# Editing a minibinder against a Streptomyces carboxymuconolactone decarboxylase family protein

The target, a carboxymuconolactone decarboxylase family protein from Streptomyces termitum: MRPHSTDPSDPSDPSDLSVRTADAVARLKERAPQVLDAFLALAGAFEATGLDPHSRETVILTVATRNQCRLCVDMHEAKLAALGPAPAPERLEALRAFTLRVLASSGAVDDAEVDALLAHGYTRRNALEVVLGIGAYTLSTFANRMVRAA

The starting binder, 91 residues long: DDEIYEIIEELMKEYQSSDRIFQLFSILRALVRKFEDSDDEDEREDLEEQIFELLRDLRNIVGDDDEEAQELIELLFRMIRRLRRRYRRRR

Predicted starting complex, target first:
Amino acid sequence: MRPHSTDPSDPSDPSDLSVRTADAVARLKERAPQVLDAFLALAGAFEATGLDPHSRETVILTVATRNQCRLCVDMHEAKLAALGPAPAPERLEALRAFTLRVLASSGAVDDAEVDALLAHGYTRRNALEVVLGIGAYTLSTFANRMVRAA
Amino acid sequence: DDEIYEIIEELMKEYQSSDRIFQLFSILRALVRKFEDSDDEDEREDLEEQIFELLRDLRNIVGDDDEEAQELIELLFRMIRRLRRRYRRRR
Repeated sequence: MRPHSTDPSDPSDPSDLSVRTADAVARLKERAPQVLDAFLALAGAFEATGLDPHSRETVILTVATRNQCRLCVDMHEAKLAALGPAPAPERLEALRAFTLRVLASSGAVDDAEVDALLAHGYTRRNALEVVLGIGAYTLSTFANRMVRAA
Repeated sequence: DDEIYEIIEELMKEYQSSDRIFQLFSILRALVRKFEDSDDEDEREDLEEQIFELLRDLRNIVGDDDEEAQELIELLFRMIRRLRRRYRRRR
């Protein structure tokens, strides 16, 4: 008999987040497996981009917060915390701002907004990779909210 | 029984940083649970095919450089084959 490390009454427990995430995935698999399959492919593609792990989690957290997916925010805050402190937090803030501008403008960002991102060492390829992250995590945050993932 | 789930959960914890890999192991856990809970031989056979296909995919995706994860996946193959034999005998 192996000990249980979860307390289901503690929503900030990392083991509880793993259970909550697994439950949400199981629900989506049952109800709409092609949606889950598409998300997993997009998530894999985003993980393979040139964006570093802190940058990837920043994009994801920005989307999850804006789309008000509590499970997604809790999960990705934990993932970001596990990465440790970012070496250049102002760079990540520029990325967050750019991500919000893409969302607010439906992709109609202007040259000055792209230039501001490039000034922090991101590339034009990275700017399009942000779009990939927005797509992947809008899909998952909307789907998780609709299946009532806690 | 419980050892299968503990191994899957260990792999899920190791791969928390990858939504793709983490969620694939989460699906594996759910499929094994459904397999154990099913009363329908045709459903169990379909779940079995999905389970082994997913294990093969996970073995490829994890990559050869994580030897510990590869050993745990091979252990899951063996344990799930043993589980399958138990349910075939039960009928």

The site is almost entirely helical. On the target it takes in the stretch from P14 to K29, a face running from L36 to E47, residues from M75 to L83, and Y137. The starting binder meets it with a loop and the second helix. Binder D19 sits among target E47, H76, K79 and Y137, while binder F22, Q23, L24 and I27 lie along a surface that includes target T21, V25, L36 and L40.

All structures and outcomes here come from computation, and no affinity has been measured. Each candidate is compared with the baseline, the best design up to that point.

## 1. K13Q and S17Q

For binding to the target, K13Q with S17Q is predicted to be highly beneficial. Binder S17, in the loop, only grazes target K79. Glutamine reaches further, making hydrogen bonds with K79 that involve the backbone and resting against both K79 and target L83. Position 13, in the first helix, holds no steady contact before or after. The loop edit is the likelier cause, though the two are not separated. Both enter the baseline.

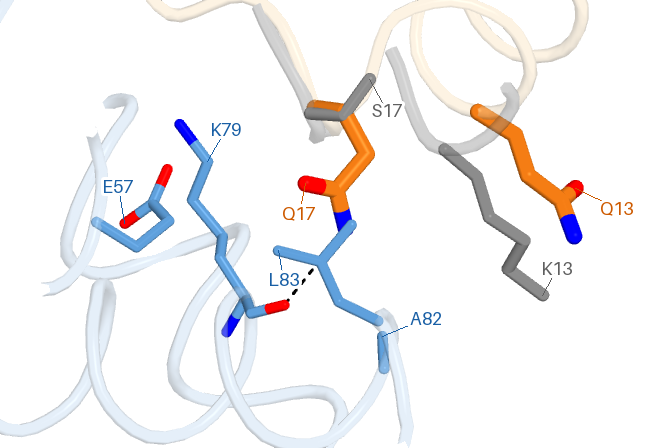
S17Q and K13Q near target K79, A82 and L83, with old side chains in gray, new ones in orange and target residues in blue. Here and below, any dashes link polar atoms that lie close in one sampled model; the text counts only contacts that most of the models share.

## 2. Q17E and D19L

Q17E and D19L, within the binding region, strongly disfavor binding in the prediction. The complex no longer has a reliable pose, so we can only consider what is removed. Binder D19 forms a salt bridge with target K79 and hydrogen bonds to target H76 and Y137, none of which a leucine side chain can do. Q17E also changes a K79 partner, so either edit could contribute. The baseline stays.

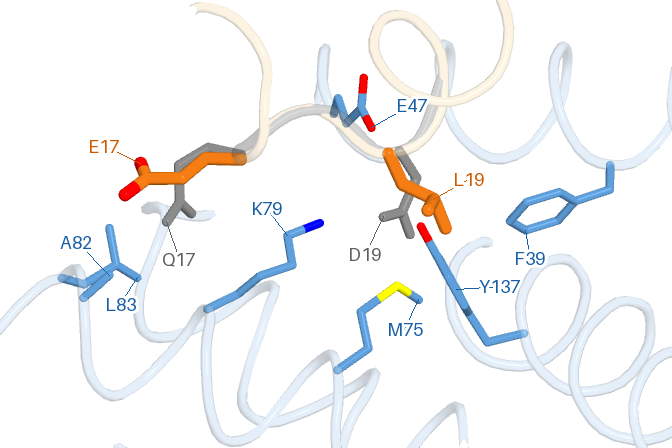
D19L and Q17E laid onto the baseline pose, near target E47, K79, L83 and Y137.

## 3. Q16L and R33S

Flagging Q16L with R33S: probably looser than the baseline, as modelled. In the binder's loop, L16 lies against target K79 and gains a backbone hydrogen bond to it, where Q16 hardly made contact. But binder Q17 loses a backbone bond to K79, and binder Q23 and L24 come off target V25 and L40. Position 33 has no steady partner either way. The losses may outweigh the gains, which also include contacts with target S18 and M75. Neither edit is kept.

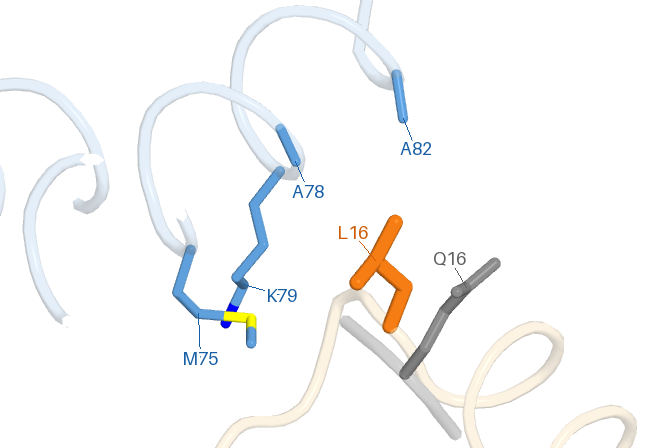
Q16L beside target M75, A78, K79 and A82.

## 4. Q50E

Carrying Q50E, the binder improves on the baseline in predicted binding. Q50, in the third helix, only brushes target K29. Glutamate has nearly the same shape but adds a negative charge, and it forms a salt bridge with that lysine. With nothing else edited, charge pairing is the natural explanation. E50 joins the baseline.

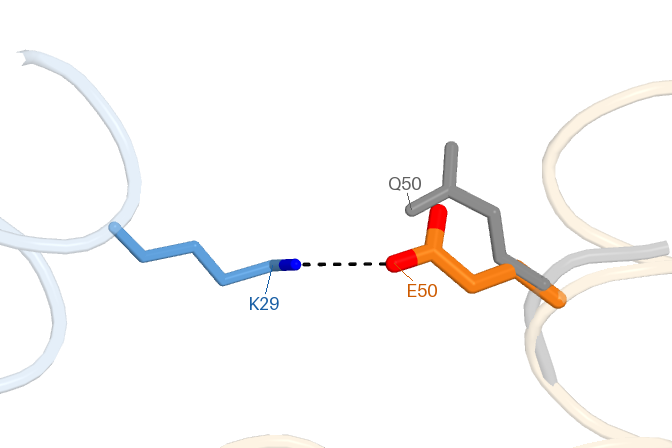
Q50E opposite target K29.

## 5. Q13H and D19N

For binding, Q13H with D19N is computed to be very harmful. Again no dependable pose emerges. Binder Q13 has no steady contact to lose, which directs suspicion to position 19. Asparagine keeps the size of aspartate and can still hydrogen bond, but it cannot form the salt bridge with target K79. Together with candidate 2, this suggests that the carboxylate matters, although neither candidate changes D19 alone. Both edits are dropped.

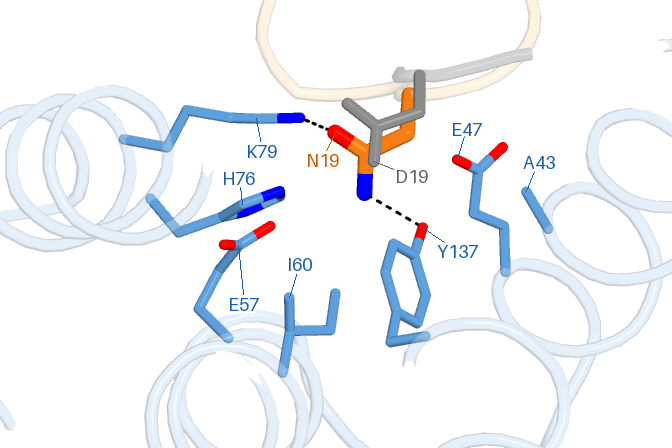
D19N shown with target E47, H76, K79 and Y137.

## 6. F22Y

F22Y, in the binder's second helix, disfavors binding in the model. F22 lies against target S18 and T21, whereas tyrosine keeps T21 and trades S18 for target M75. Binder E9 and M12 gain contacts with target S15 and S18, respectively, but binder Q17 loses packing and a backbone bond at K79, and binder Q23 leaves V25. The added hydroxyl seems to shift the fit, at a net cost in this background. The baseline keeps F22.

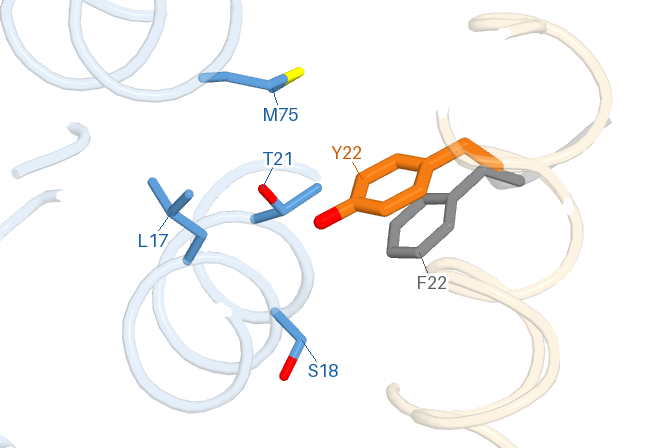
F22Y among target L17, S18, T21 and M75.

## 7. Q16T and R20K

Flagging Q16T with R20K: expected to be looser than the baseline. Binder T16 gains a backbone hydrogen bond to target K79 while binder Q17 loses one, the exchange also seen with L16. At the start of the second helix, K20 preserves the backbone bond to target E47 and the contact with G44, but lacks arginine's contact with L40. Either change might account for the decline, and neither is carried forward.

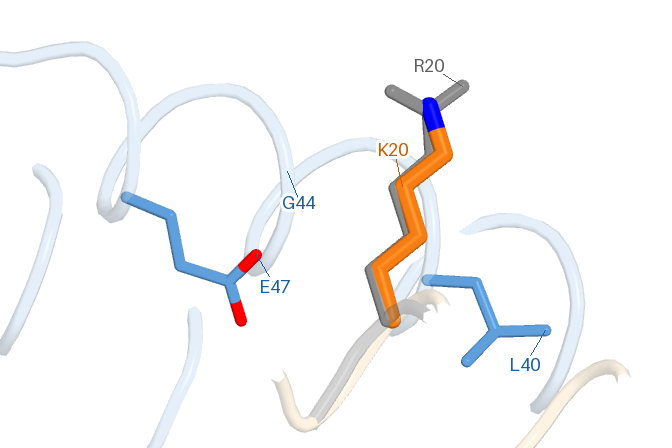
R20K beside target L40, G44 and E47.

## 8. R20V and Q23I

Carrying R20V and Q23I, the binder is essentially unchanged in predicted binding. The short V20 gives up target L40 and G44 and settles against A43 and E47, with its backbone bond to E47 intact. Binder I23 keeps target V25 and L40 and adds F39, a fitting set of neighbors for a hydrophobic side chain. Binder L24 loses its contact with L40. Gains and losses may cancel, and the baseline stands.

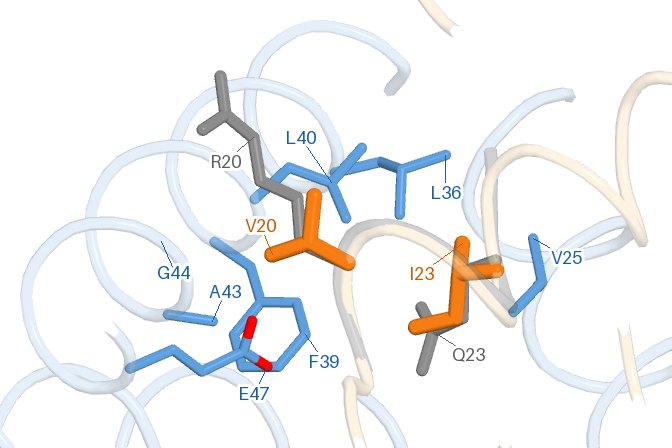
R20V and Q23I against target V25, F39, L40, A43 and E47.

## 9. L31V and E50S

For binding to the target, L31V with E50S is predicted to be harmful. Both binder positions face target K29: L31 makes a glancing contact and E50 supplies the salt bridge. Neither replacement holds a steady contact. Given candidate 4, the missing charge pair is the more plausible cause, though L31V may add to it. Both edits are set aside.

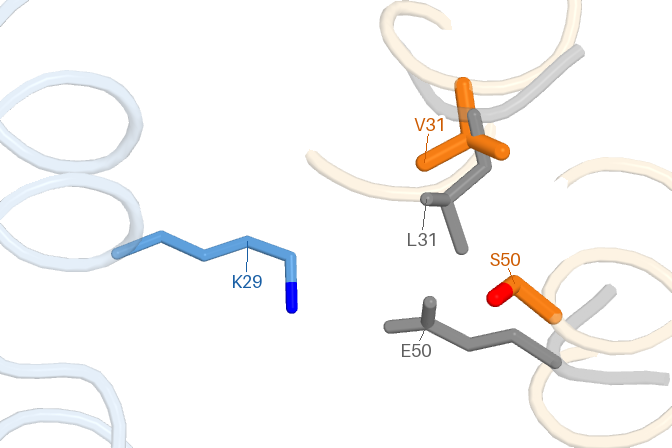
E50S and L31V near target K29.

## 10. R20V

R20V on its own strongly disfavors binding in the calculation. Valine again exchanges target L40 and G44 for A43 and keeps the backbone bond to E47, while binder Q17 stops leaning on target K79. These changes hardly explain so large a drop. Candidate 8 differs only by Q23I, so isoleucine evidently compensates for V20 there, perhaps through its contact with target F39. R20 stays in the baseline.

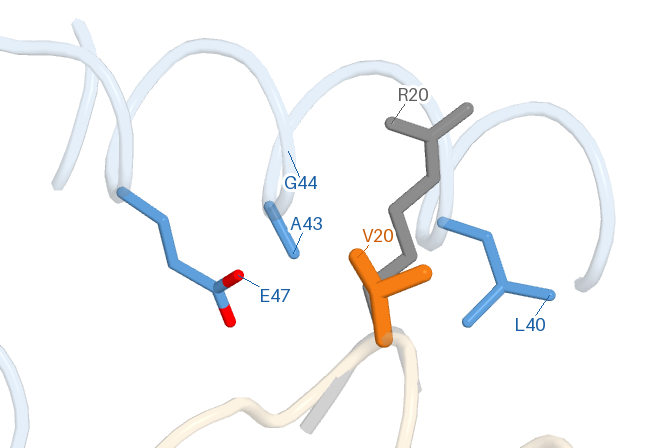
R20V with target L40, A43, G44 and E47.

## 11. F22Y and R29Y

Flagging F22Y with R29Y: probably tighter than the baseline, by prediction. Binder Y22 behaves as in candidate 6, reaching target M75, with similar gains for the first helix and the same losses at binder Q17 and Q23. The new feature is binder Y29, which rests on target A22 where arginine scarcely made contact. A flat ring is a reasonable cover for an alanine methyl group. Since F22Y alone does worse against this same baseline, R29Y makes the difference, at least alongside Y22. Both are adopted.

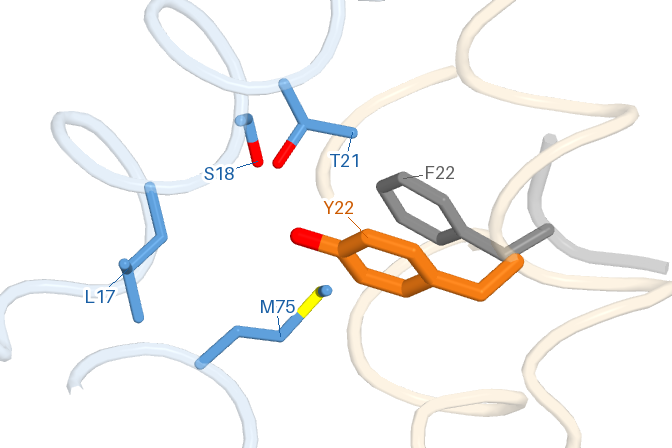
F22Y in this candidate, with target L17, S18, T21 and M75.

## 12. E50L

Carrying E50L, the binder is severely impaired in modelled binding relative to the baseline. The salt bridge to target K29 disappears, and leucine finds no steady contact to replace it. Glutamate has now outperformed glutamine and leucine in single edits, and serine in a pair, which argues that this position needs the negative charge. E50 is retained.

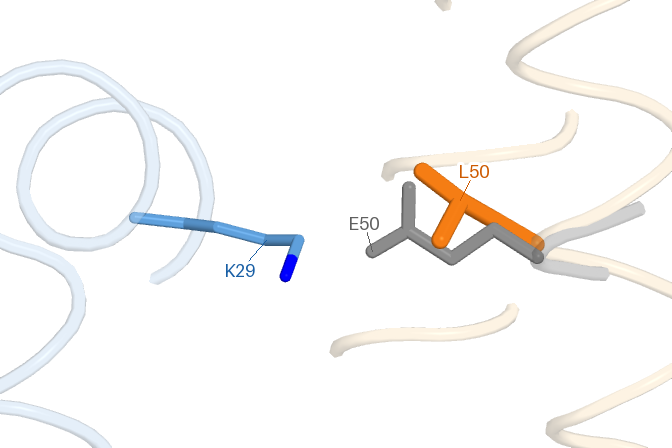
E50L facing target K29.

## 13. Q13M

For binding, Q13M is predicted to be inconsequential. By now binder Q13 rests against target P14, and methionine does the same. A contact with a proline ring presumably asks for little beyond a few aliphatic carbons, which both side chains offer. The baseline keeps Q13.

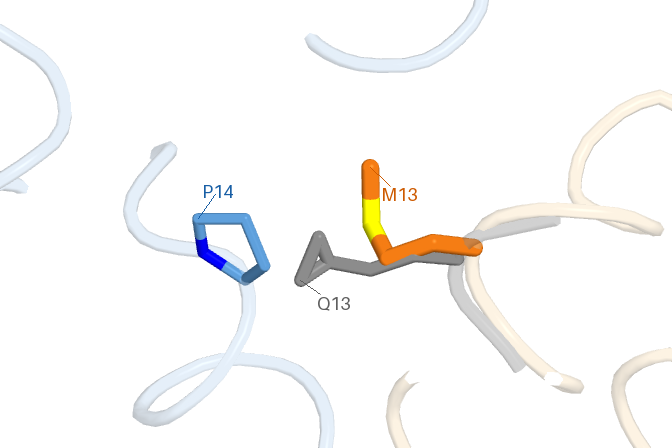
Q13M next to target P14.

## 14. M12Q and R20V

M12Q and R20V, within the binding region, favor binding in the prediction. In the first helix, binder M12 simply lies against target S18, whereas glutamine hydrogen bonds to it, a better chemical match for a serine. V20 moves from target G44 to A43 and keeps the backbone bond to E47.

R20V alone was costly in candidate 10, so M12Q is a tempting explanation. But the background has changed too: R20 no longer reaches target L40 in this baseline and may have less to lose. The credit belongs to the pair, and both edits are kept.

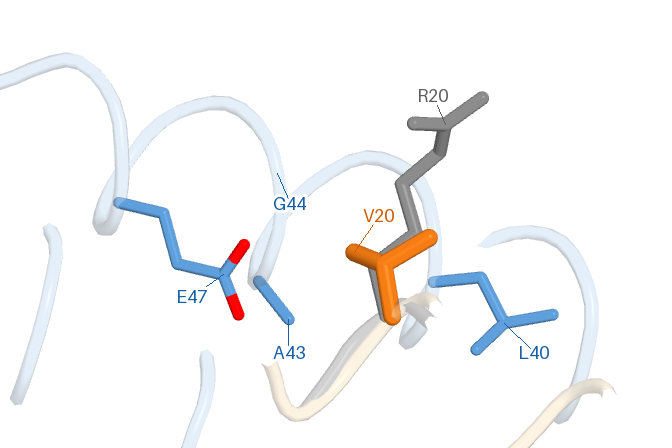
R20V in this candidate, beside target L40, A43, G44 and E47.

## 15. Q13M and Y22G

Flagging Q13M with Y22G: computed to be much looser than the baseline. Binder M13 keeps the contact with target P14, and that edit was neutral on the preceding baseline. Y22G is therefore the likely cause. It removes the ring lying between target T21 and M75, leaving no steady contact, and glycine also tends to destabilize a helix. Neither edit is kept.

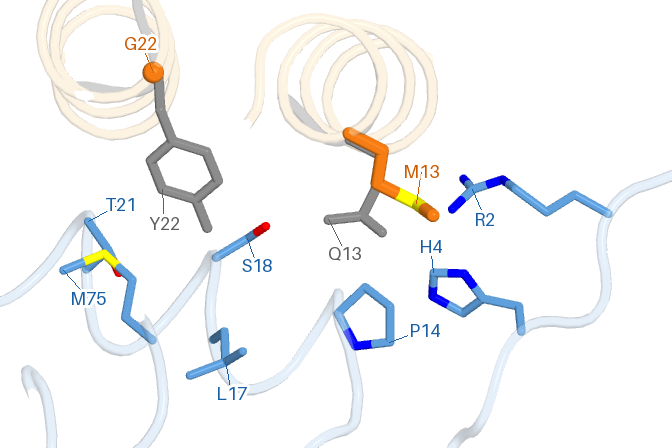
Y22G and Q13M near target P14, S18, T21 and M75.

## 16. E9Q

Carrying E9Q, the binder is about level with the baseline in predicted binding. Binder E9, in the first helix, hydrogen bonds to target S15 and lies against S15 and S18. Glutamine preserves this and adds a hydrogen bond to S18, with no evident benefit. These partners are uncharged, which may be why an amide serves as well as an acid. E9 stays.

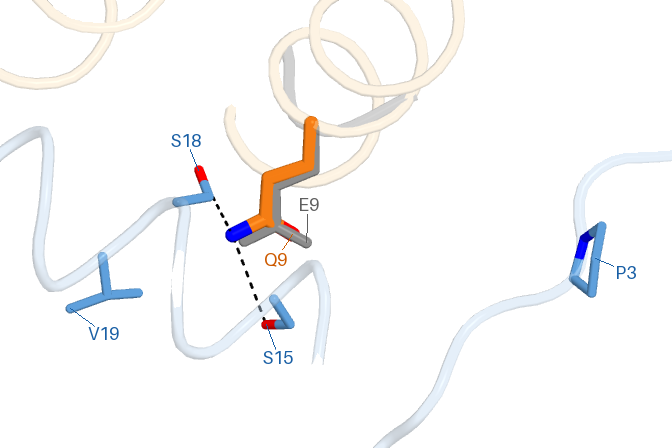
E9Q near target P3, S15, S18 and V19.

## What this target wants from a binder

The best design overall is candidate 14, carrying M12Q, K13Q, S17Q, R20V, F22Y, R29Y and Q50E. Its modelled interface is confident, and its predicted binding is far better than that of the start.

Its sequence: DDEIYEIIEELQQEYQQSDVIYQLFSILYALVRKFEDSDDEDEREDLEEEIFELLRDLRNIVGDDDEEAQELIELLFRMIRRLRRRYRRRR

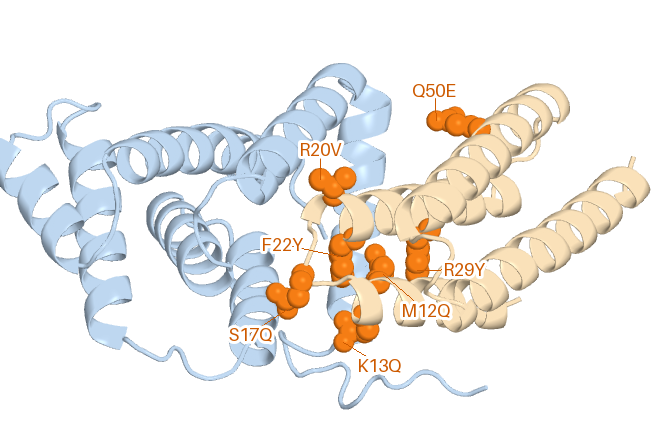
The final complex, with the target in pale blue, the binder in pale orange and side chains that differ from the start as orange spheres.

The predictions favor acidic binder residues opposite the target's lysines: D19 at K79, where it also hydrogen bonds to Y137, and E50 at K29. They favor keeping glutamines at binder loop positions 16 and 17, beside target K79 and L83, with binder S18 and the backbone of positions 19 and 20 engaging target E47.

Along the binder's second helix, they favor an aromatic ring at 22 against target T21 and M75, with tyrosine preferred only when paired with Y29 over target A22. Position 23 accepts isoleucine alongside V20, and binder I27 covers target V25 and L36. In the first helix, polar side chains at 9 and 12 suit target S15 and S18, while position 13 takes glutamine or methionine.

The changes to avoid, by these predictions, are removing the charge at binder position 19 or 50 and stripping the ring from 22. Valine at 20 and tyrosine at 22 need care, since each does worse alone and appears in an improved design only with other edits.